A nanobody against an Lrp family regulator from Rhizobiaceae

The surface this nanobody covers on its target, a DNA-binding Lrp family transcriptional regulator from Rhizobiaceae, comprises one face of a helix, a short loop and the strand that follows. All structures and binding changes described here come from computation, not experiment.

The target sequence, possibly a single domain of the protein, is: MKPIFVQLQCAPGKTYEVADAIYKKEIVSEMYSTSGDYDLLIKVYVEEGEDIGKFINDNIATVPGISRSLTTLTFNAF

The starting nanobody, numbered sequentially and not by an antibody scheme, is: QVQLVESVGGLVQPGDSLRLSCAASGPTDGVMATAWFRQVPGKEREFVSHITIGGYAKYADSVEGRFTISRDSAKRTVYLQMNTLAPEDTAAYYCAASEVLTPKGLRPEVYGSWGQGTLVTVSS

The predicted pose of the binder on its target:
């Protein structure tokens, strides 16, 4: 399994509701609130060969209150 | 650094109730979860409960149905209502805060800030 990172920008006042909704899906390895252009940073482990786009659509994009998302794939840990 | 202060515990009888509070001060903006742990001398700290910044609560099996965790964001305070106390609930109770939400949030090492602890004794 390899980690991917997802950053979410949430609608005003919705960050904690979004965080709890995603946390309840039990897919998250770690989730942080962040400063800057995004509000949440999420680490998720995904099976190699899994359709990451479908995974995001099914588990993240369905949550109301998300304005933007950015998914970062990883290659190697150092 | 986030500072956490627990309320004074106490000595109670079996079947009694007690409410603990954990007041947070300092830079709380990054706190994602607040938890209660308990420890009997000579044993490892045991997870009791945690509550997310959004209000979602989880409990250890041994306390579910008897204990309730809640938060008051205006007061920056988390509460643990302990009902139907039994002698096995006797321990030092610690509140702790984490800047991360993780399924591993039952583990003490996830929490970077800790209170001093407060003793709860349930007489046998």
């Amino acid at each position: 399994m390899k980690p991917i990172f997802v950053q979410l920008q949430c609608a005003p006042g919705k960050t904690y509701e979004v965080a709890d909704a995603i946390y309840k899906k039990e897919i998250v390895s770690e989730m942080y609130s962040t400063s800057g252009d995004y509000d949440l940073l999420i680490k998720v482990y995904v099976e190699e060969g899994e359709d990451i786009g479908k995974f995001i659509n099914d588990n993240i994009a369905t949550v109301p209150g998300i304005s933007r998302s950015l998914t970062t794939l990883t290659f190697n840990a150092f | 650094q986030v500072q956490l202060v627990e309320s004074v515990g106490g000595l109670v009888q079996p079947g009694d109730s007690l409410r603990l509070s954990c007041a947070a001060s300092g830079p709380t903006d990054g706190v994602m979860a607040t938890a209660w742990f308990r420890q009997v001398p000579g044993k490892e700290r045991e997870f009791v409960s945690h509550i997310t910044i959004g209000g979602y609560a989880k409990y250890a099996d041994s306390v579910e149905g008897r204990f309730t965790i809640s938060r008051d964001s205006a007061k920056r305070t988390v509460y643990l209502q302990m009902n139907t106390l039994a002698p096995e609930d006797t321990a030092a109770y610690y509140c702790a805060a984490s800047e991360v939400l993780t399924p591993k949030g039952l583990r003490p090492e996830v929490y970077g800030s800790w209170g001093q602890g407060t003793l709860v004794t349930v007489s046998s």

The binder's CDR2 lies against target helix residues Y16, D20, Y23 and K24. Its CDR3 follows the target from V28 to Y32, and CDR1 reaches target Y32 and S33. Each candidate is made from the running best and compared with it.

The first candidate carries T102I in CDR3, where threonine hydrogen-bonds to the backbone of target S29 and, through its own backbone, to target Y23. The swap is predicted to weaken binding. No reliable pose emerges, perhaps because isoleucine adds bulk and lacks the hydroxyl to engage S29.

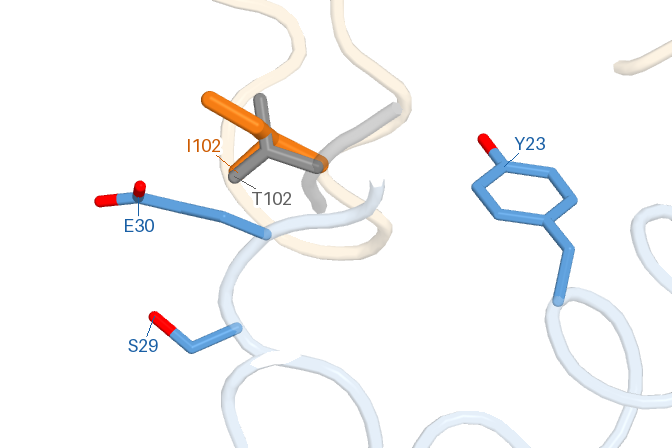
T102I beside target Y23, S29 and E30, with the old side chain gray, the new one orange and target residues blue. Dashes in these pictures mark polar contacts in a single prediction; only those that persist from model to model count as bonds in the text.

In CDR2, T52N replaces a threonine that hydrogen-bonds to target D20 and rests against target Y23. This is predicted to weaken binding, and the pose becomes uncertain. Asparagine can donate a hydrogen bond, but probably with the wrong reach.

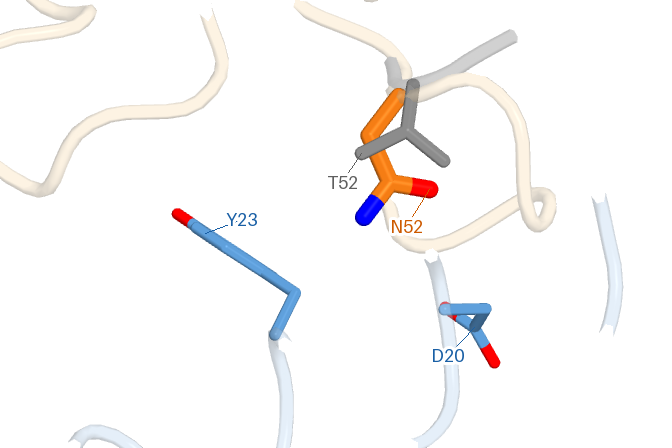
T52N with target D20 and Y23.

M32T shortens the CDR1 methionine that lies against target Y32 and S33. Weaker binding is predicted, with no dependable placement of the binder. Threonine may be too short to fill the space.

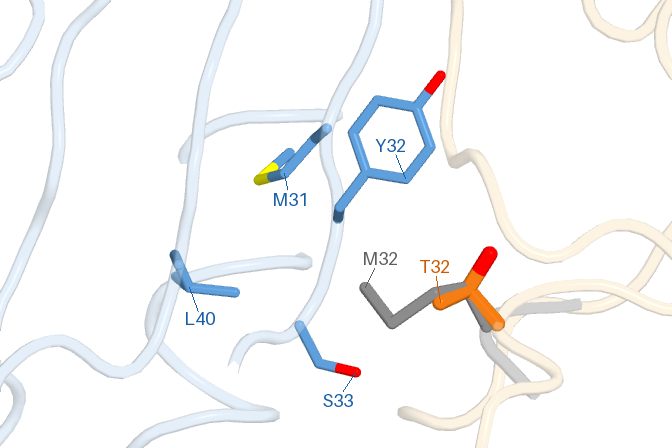
M32T near target M31, Y32, S33 and L40.

M32D puts a charge at that same contact with target Y32 and S33. It is predicted to weaken binding and leaves the pose unresolved. Both replacements are shorter and more polar than methionine, suggesting a need for nonpolar reach.

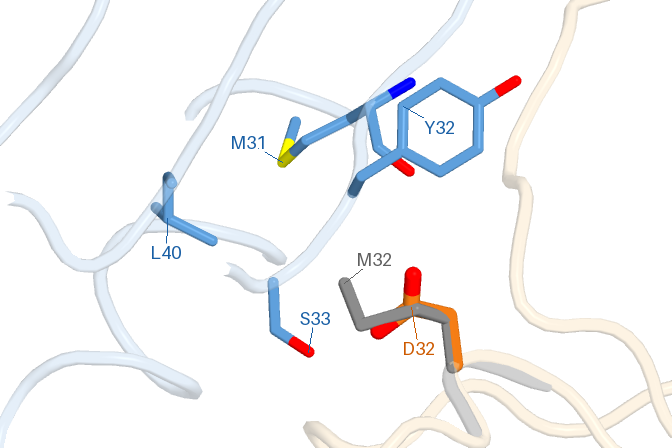
M32D, overlaid on the earlier pose, near target M31, Y32, S33 and L40.

The next candidate pairs G30V with G54F. Binder G30 grazes target S33, while binder G54 brushes target Y16 and D20. Together the swaps are predicted to weaken binding. No trustworthy pose results; either side chain could crowd the interface or strain a turn that relies on glycine.

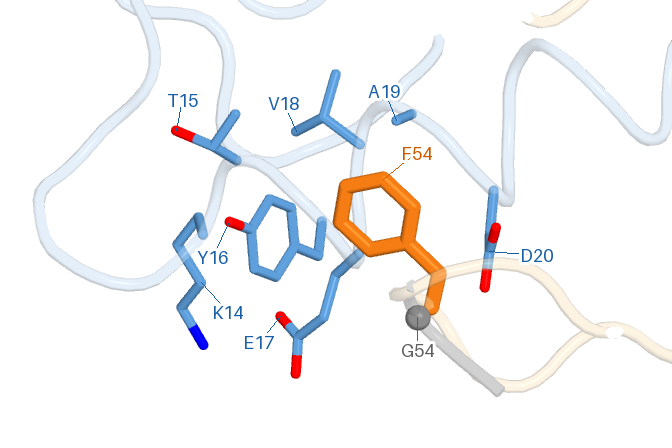
G54F, overlaid on the earlier pose, along target K14 to D20.

T34V and P103N also arrive together. Binder T34 has no consistent target contact, and binder P103 sits against target V28 and S29. The pair is predicted to strengthen binding and becomes the running best. V34 remains out of steady contact, while N103 rests on target V28 and forms a backbone-to-backbone hydrogen bond with it. Replacing proline frees a backbone NH, a plausible benefit, although this comparison cannot separate the swaps.

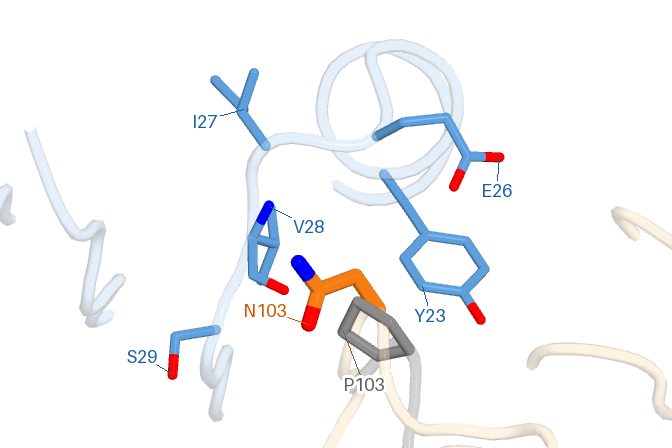
P103N with target Y23 and E26 to S29.

Y56N removes a CDR2 ring that lies across target D20, Y23 and K24, at a position whose backbone hydrogen-bonds to D20. The change is predicted to weaken binding greatly, and no credible pose is found. Asparagine probably cannot cover so much of the helix.

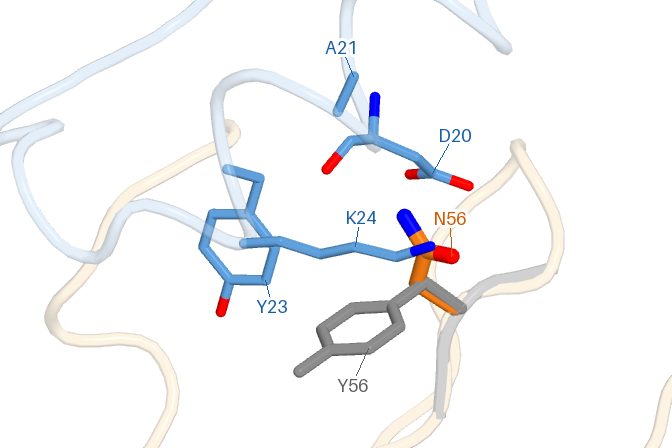
Y56N, overlaid on the earlier pose, with target D20, A21, Y23 and K24.

T52N returns on the new running best, where the threonine still bonds to target D20 and touches Y23. This time it is predicted to weaken binding sharply. The pose is again uncertain, suggesting that polarity alone cannot replace threonine's fit.

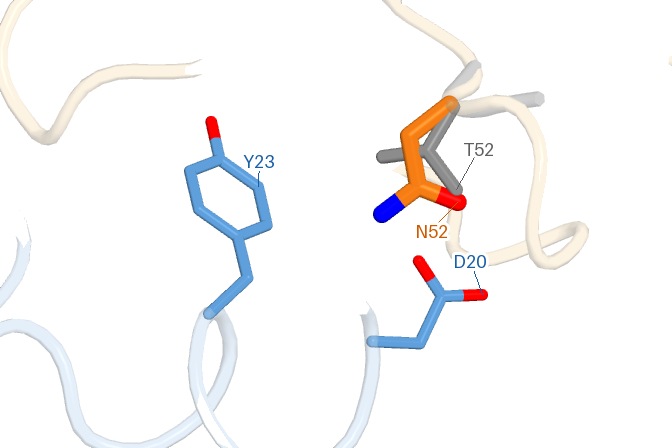
T52N, overlaid on the earlier pose, with target D20 and Y23.

N103V exchanges the asparagine that touches target V28 and bonds to its backbone. Predicted binding is essentially unchanged, and the running best stays. Valine keeps both interactions and adds contact with target E26, so the asparagine side chain seems dispensable here.

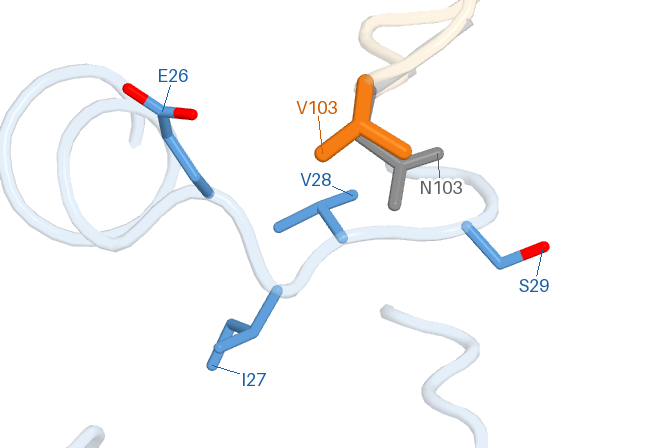
N103V beside target E26 to S29.

T52I places a nonpolar group where threonine bonds to target D20 and leans on Y23. The swap is predicted to weaken binding. Isoleucine touches both residues but loses the hydrogen bond, and a new one from the binder's G54 backbone to D20 apparently does not compensate. Taken with T52N, this points to a need for a compact hydroxyl group.

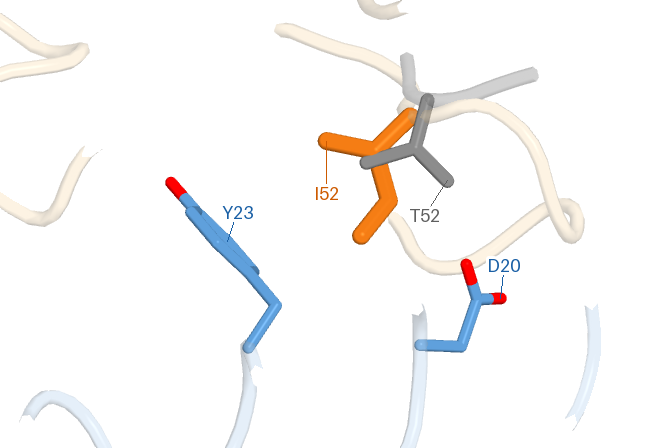
T52I against target D20 and Y23.

Another candidate combines N103P and L106P. Binder N103 has its backbone bond and packing with target V28, whereas binder L106 makes no lasting target contact. The combination is predicted to weaken binding severely, with no convincing pose. The prolines remove backbone donors and may distort CDR3, but their separate effects are unknown.

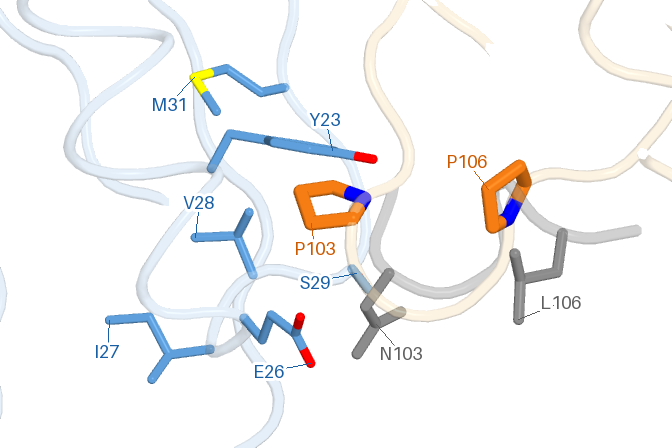
N103P and L106P with target Y23, E26 to S29 and M31.

Y56D and K58Y alter CDR2, where Y56 covers target D20, Y23 and K24, and K58 only skims target Y23 and E26. Much weaker binding is predicted. The pose cannot be trusted, but losing the ring and placing an acid near D20 are both plausible costs. The share due to K58Y is unclear.

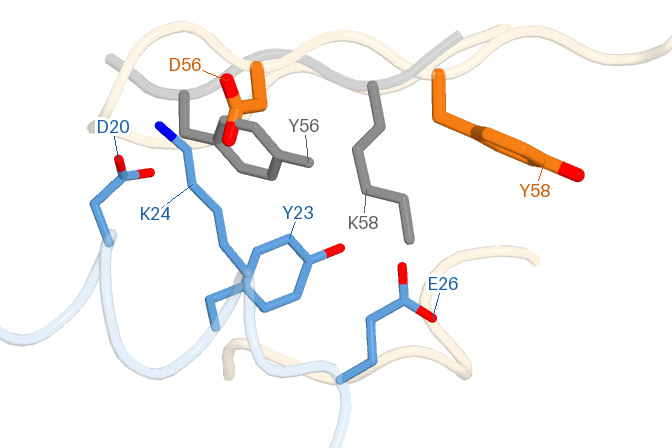
Y56D and K58Y near target D20, Y23, K24 and E26.

N103L brings a larger side chain to the position that pairs with target V28. It is predicted to weaken binding. Leucine keeps the backbone bond and touches target E26, I27 and V28, yet binder M32 loses contact with target Y32. Since valine is tolerated, leucine's extra bulk may shift the binder at the expense of packing elsewhere.

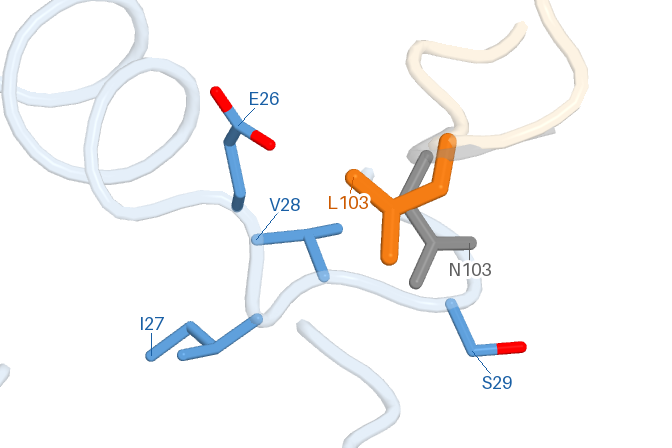
N103L beside target E26 to S29.

T102S trims a methyl group from the threonine that hydrogen-bonds to target Y23 and the S29 backbone. This swap is predicted to strengthen binding and is carried forward. Serine retains the S29 bond, though the backbone bond to Y23 drops out. The contacts do not explain the gain, but together with T102I it suggests a tight site suited to a small hydroxyl group.

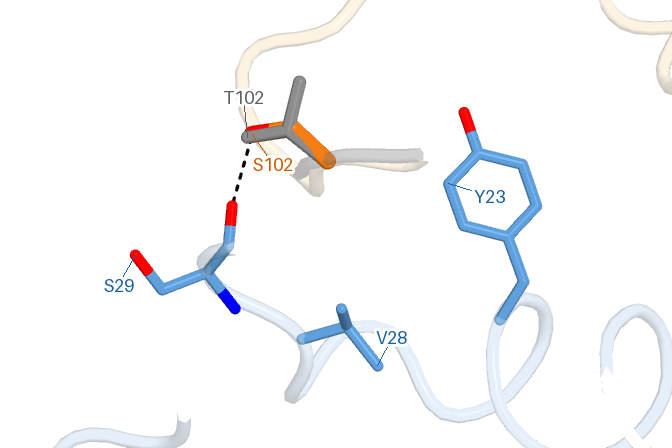
T102S with target Y23, V28 and S29.

G105Y adds a ring at a CDR3 glycine with no steady target contact. The candidate is predicted to strengthen binding and takes over as the running best. The tyrosine only grazes target Y23, but its neighbors rearrange. Binder S102 regains the backbone bond to Y23, and binder N103 moves its backbone bond from target V28 to S29, which it now also touches. Meanwhile, binder H50 loses a hydrogen bond to target Y23, and binder V100 loses contact with target M31. The benefit probably comes from reshaping the loop.

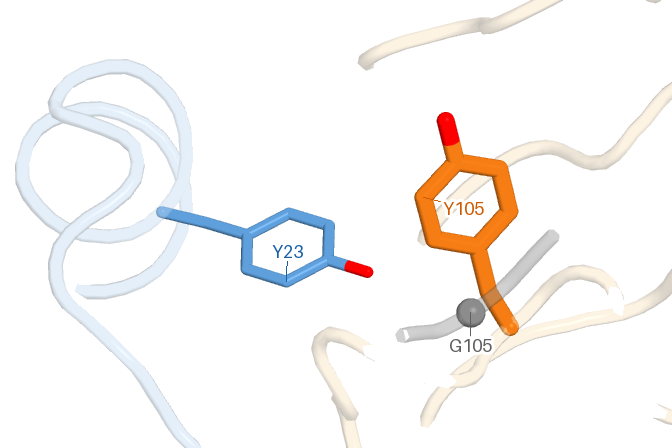
G105Y near target Y23.

N103P, now alone, replaces the asparagine that rests on target S29 and pairs with its backbone. It is predicted to weaken binding substantially. Proline still touches S29, but the hydrogen bond is gone, as expected for a residue without a backbone NH. This supports the inference that removing proline contributes to the earlier gain with T34V and P103N.

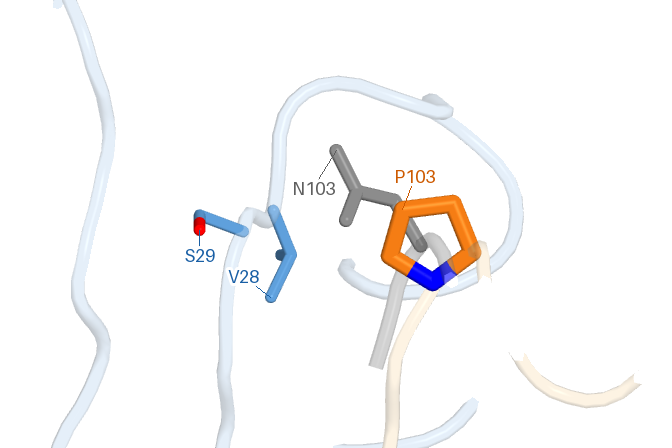
N103P beside target V28 and S29.

G54Y and Y56P change the binder glycine that brushes target Y16 and D20, and the tyrosine that covers target D20, Y23 and K24. The pair is predicted to weaken binding heavily and yields no reliable pose. Proline removes both the ring and the NH available to D20, while tyrosine at 54 may crowd the helix; neither effect is isolated.

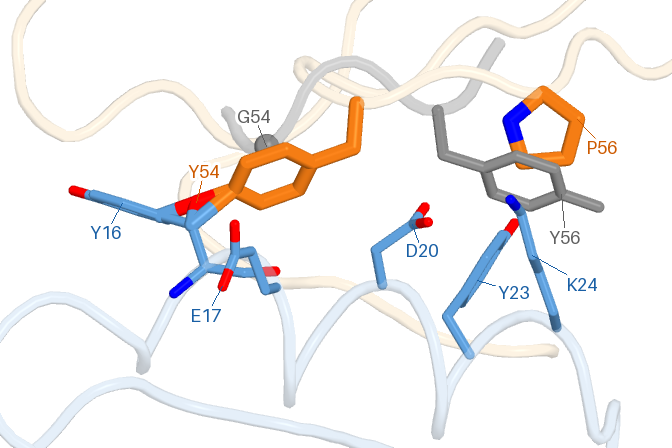
G54Y and Y56P near target Y16, E17, D20, Y23 and K24.

The best design overall carries T34V, T102S, P103N and G105Y. It has a confidently modelled interface and is predicted to bind far more strongly than the start.

Its sequence is: QVQLVESVGGLVQPGDSLRLSCAASGPTDGVMAVAWFRQVPGKEREFVSHITIGGYAKYADSVEGRFTISRDSAKRTVYLQMNTLAPEDTAAYYCAASEVLSNKYLRPEVYGSWGQGTLVTVSS

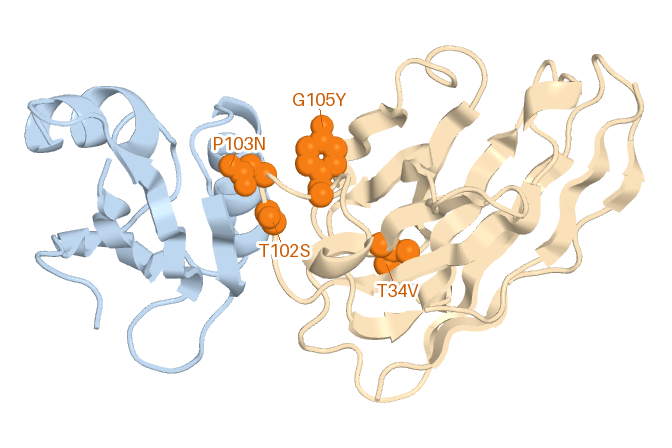
The final complex, with the target pale blue, the binder pale orange and side chains changed from the start shown as orange spheres.

Against the target helix, the predictions favor threonine at binder position 52, bonding to D20, and a broad aromatic side chain at 56, covering D20, Y23 and K24. Binder I53 on target Y16 and binder H50 on target Y23 complete this patch, though neither is varied. At target Y32 and S33, the preference is for a long nonpolar residue such as methionine at binder position 32.

Along the target strand, binder V100 and L101 supply packing, and L101 pairs with the backbone of target M31. Here the predictions favor a small hydroxyl residue at binder position 102, a modest side chain with a free backbone NH at 103, and tyrosine over glycine at 105. They argue against isoleucine at 102, proline or leucine at 103, asparagine or isoleucine at 52, and short polar residues at 32 or 56. Large rings at binder position 54 also look unpromising, though they are tried only alongside other swaps.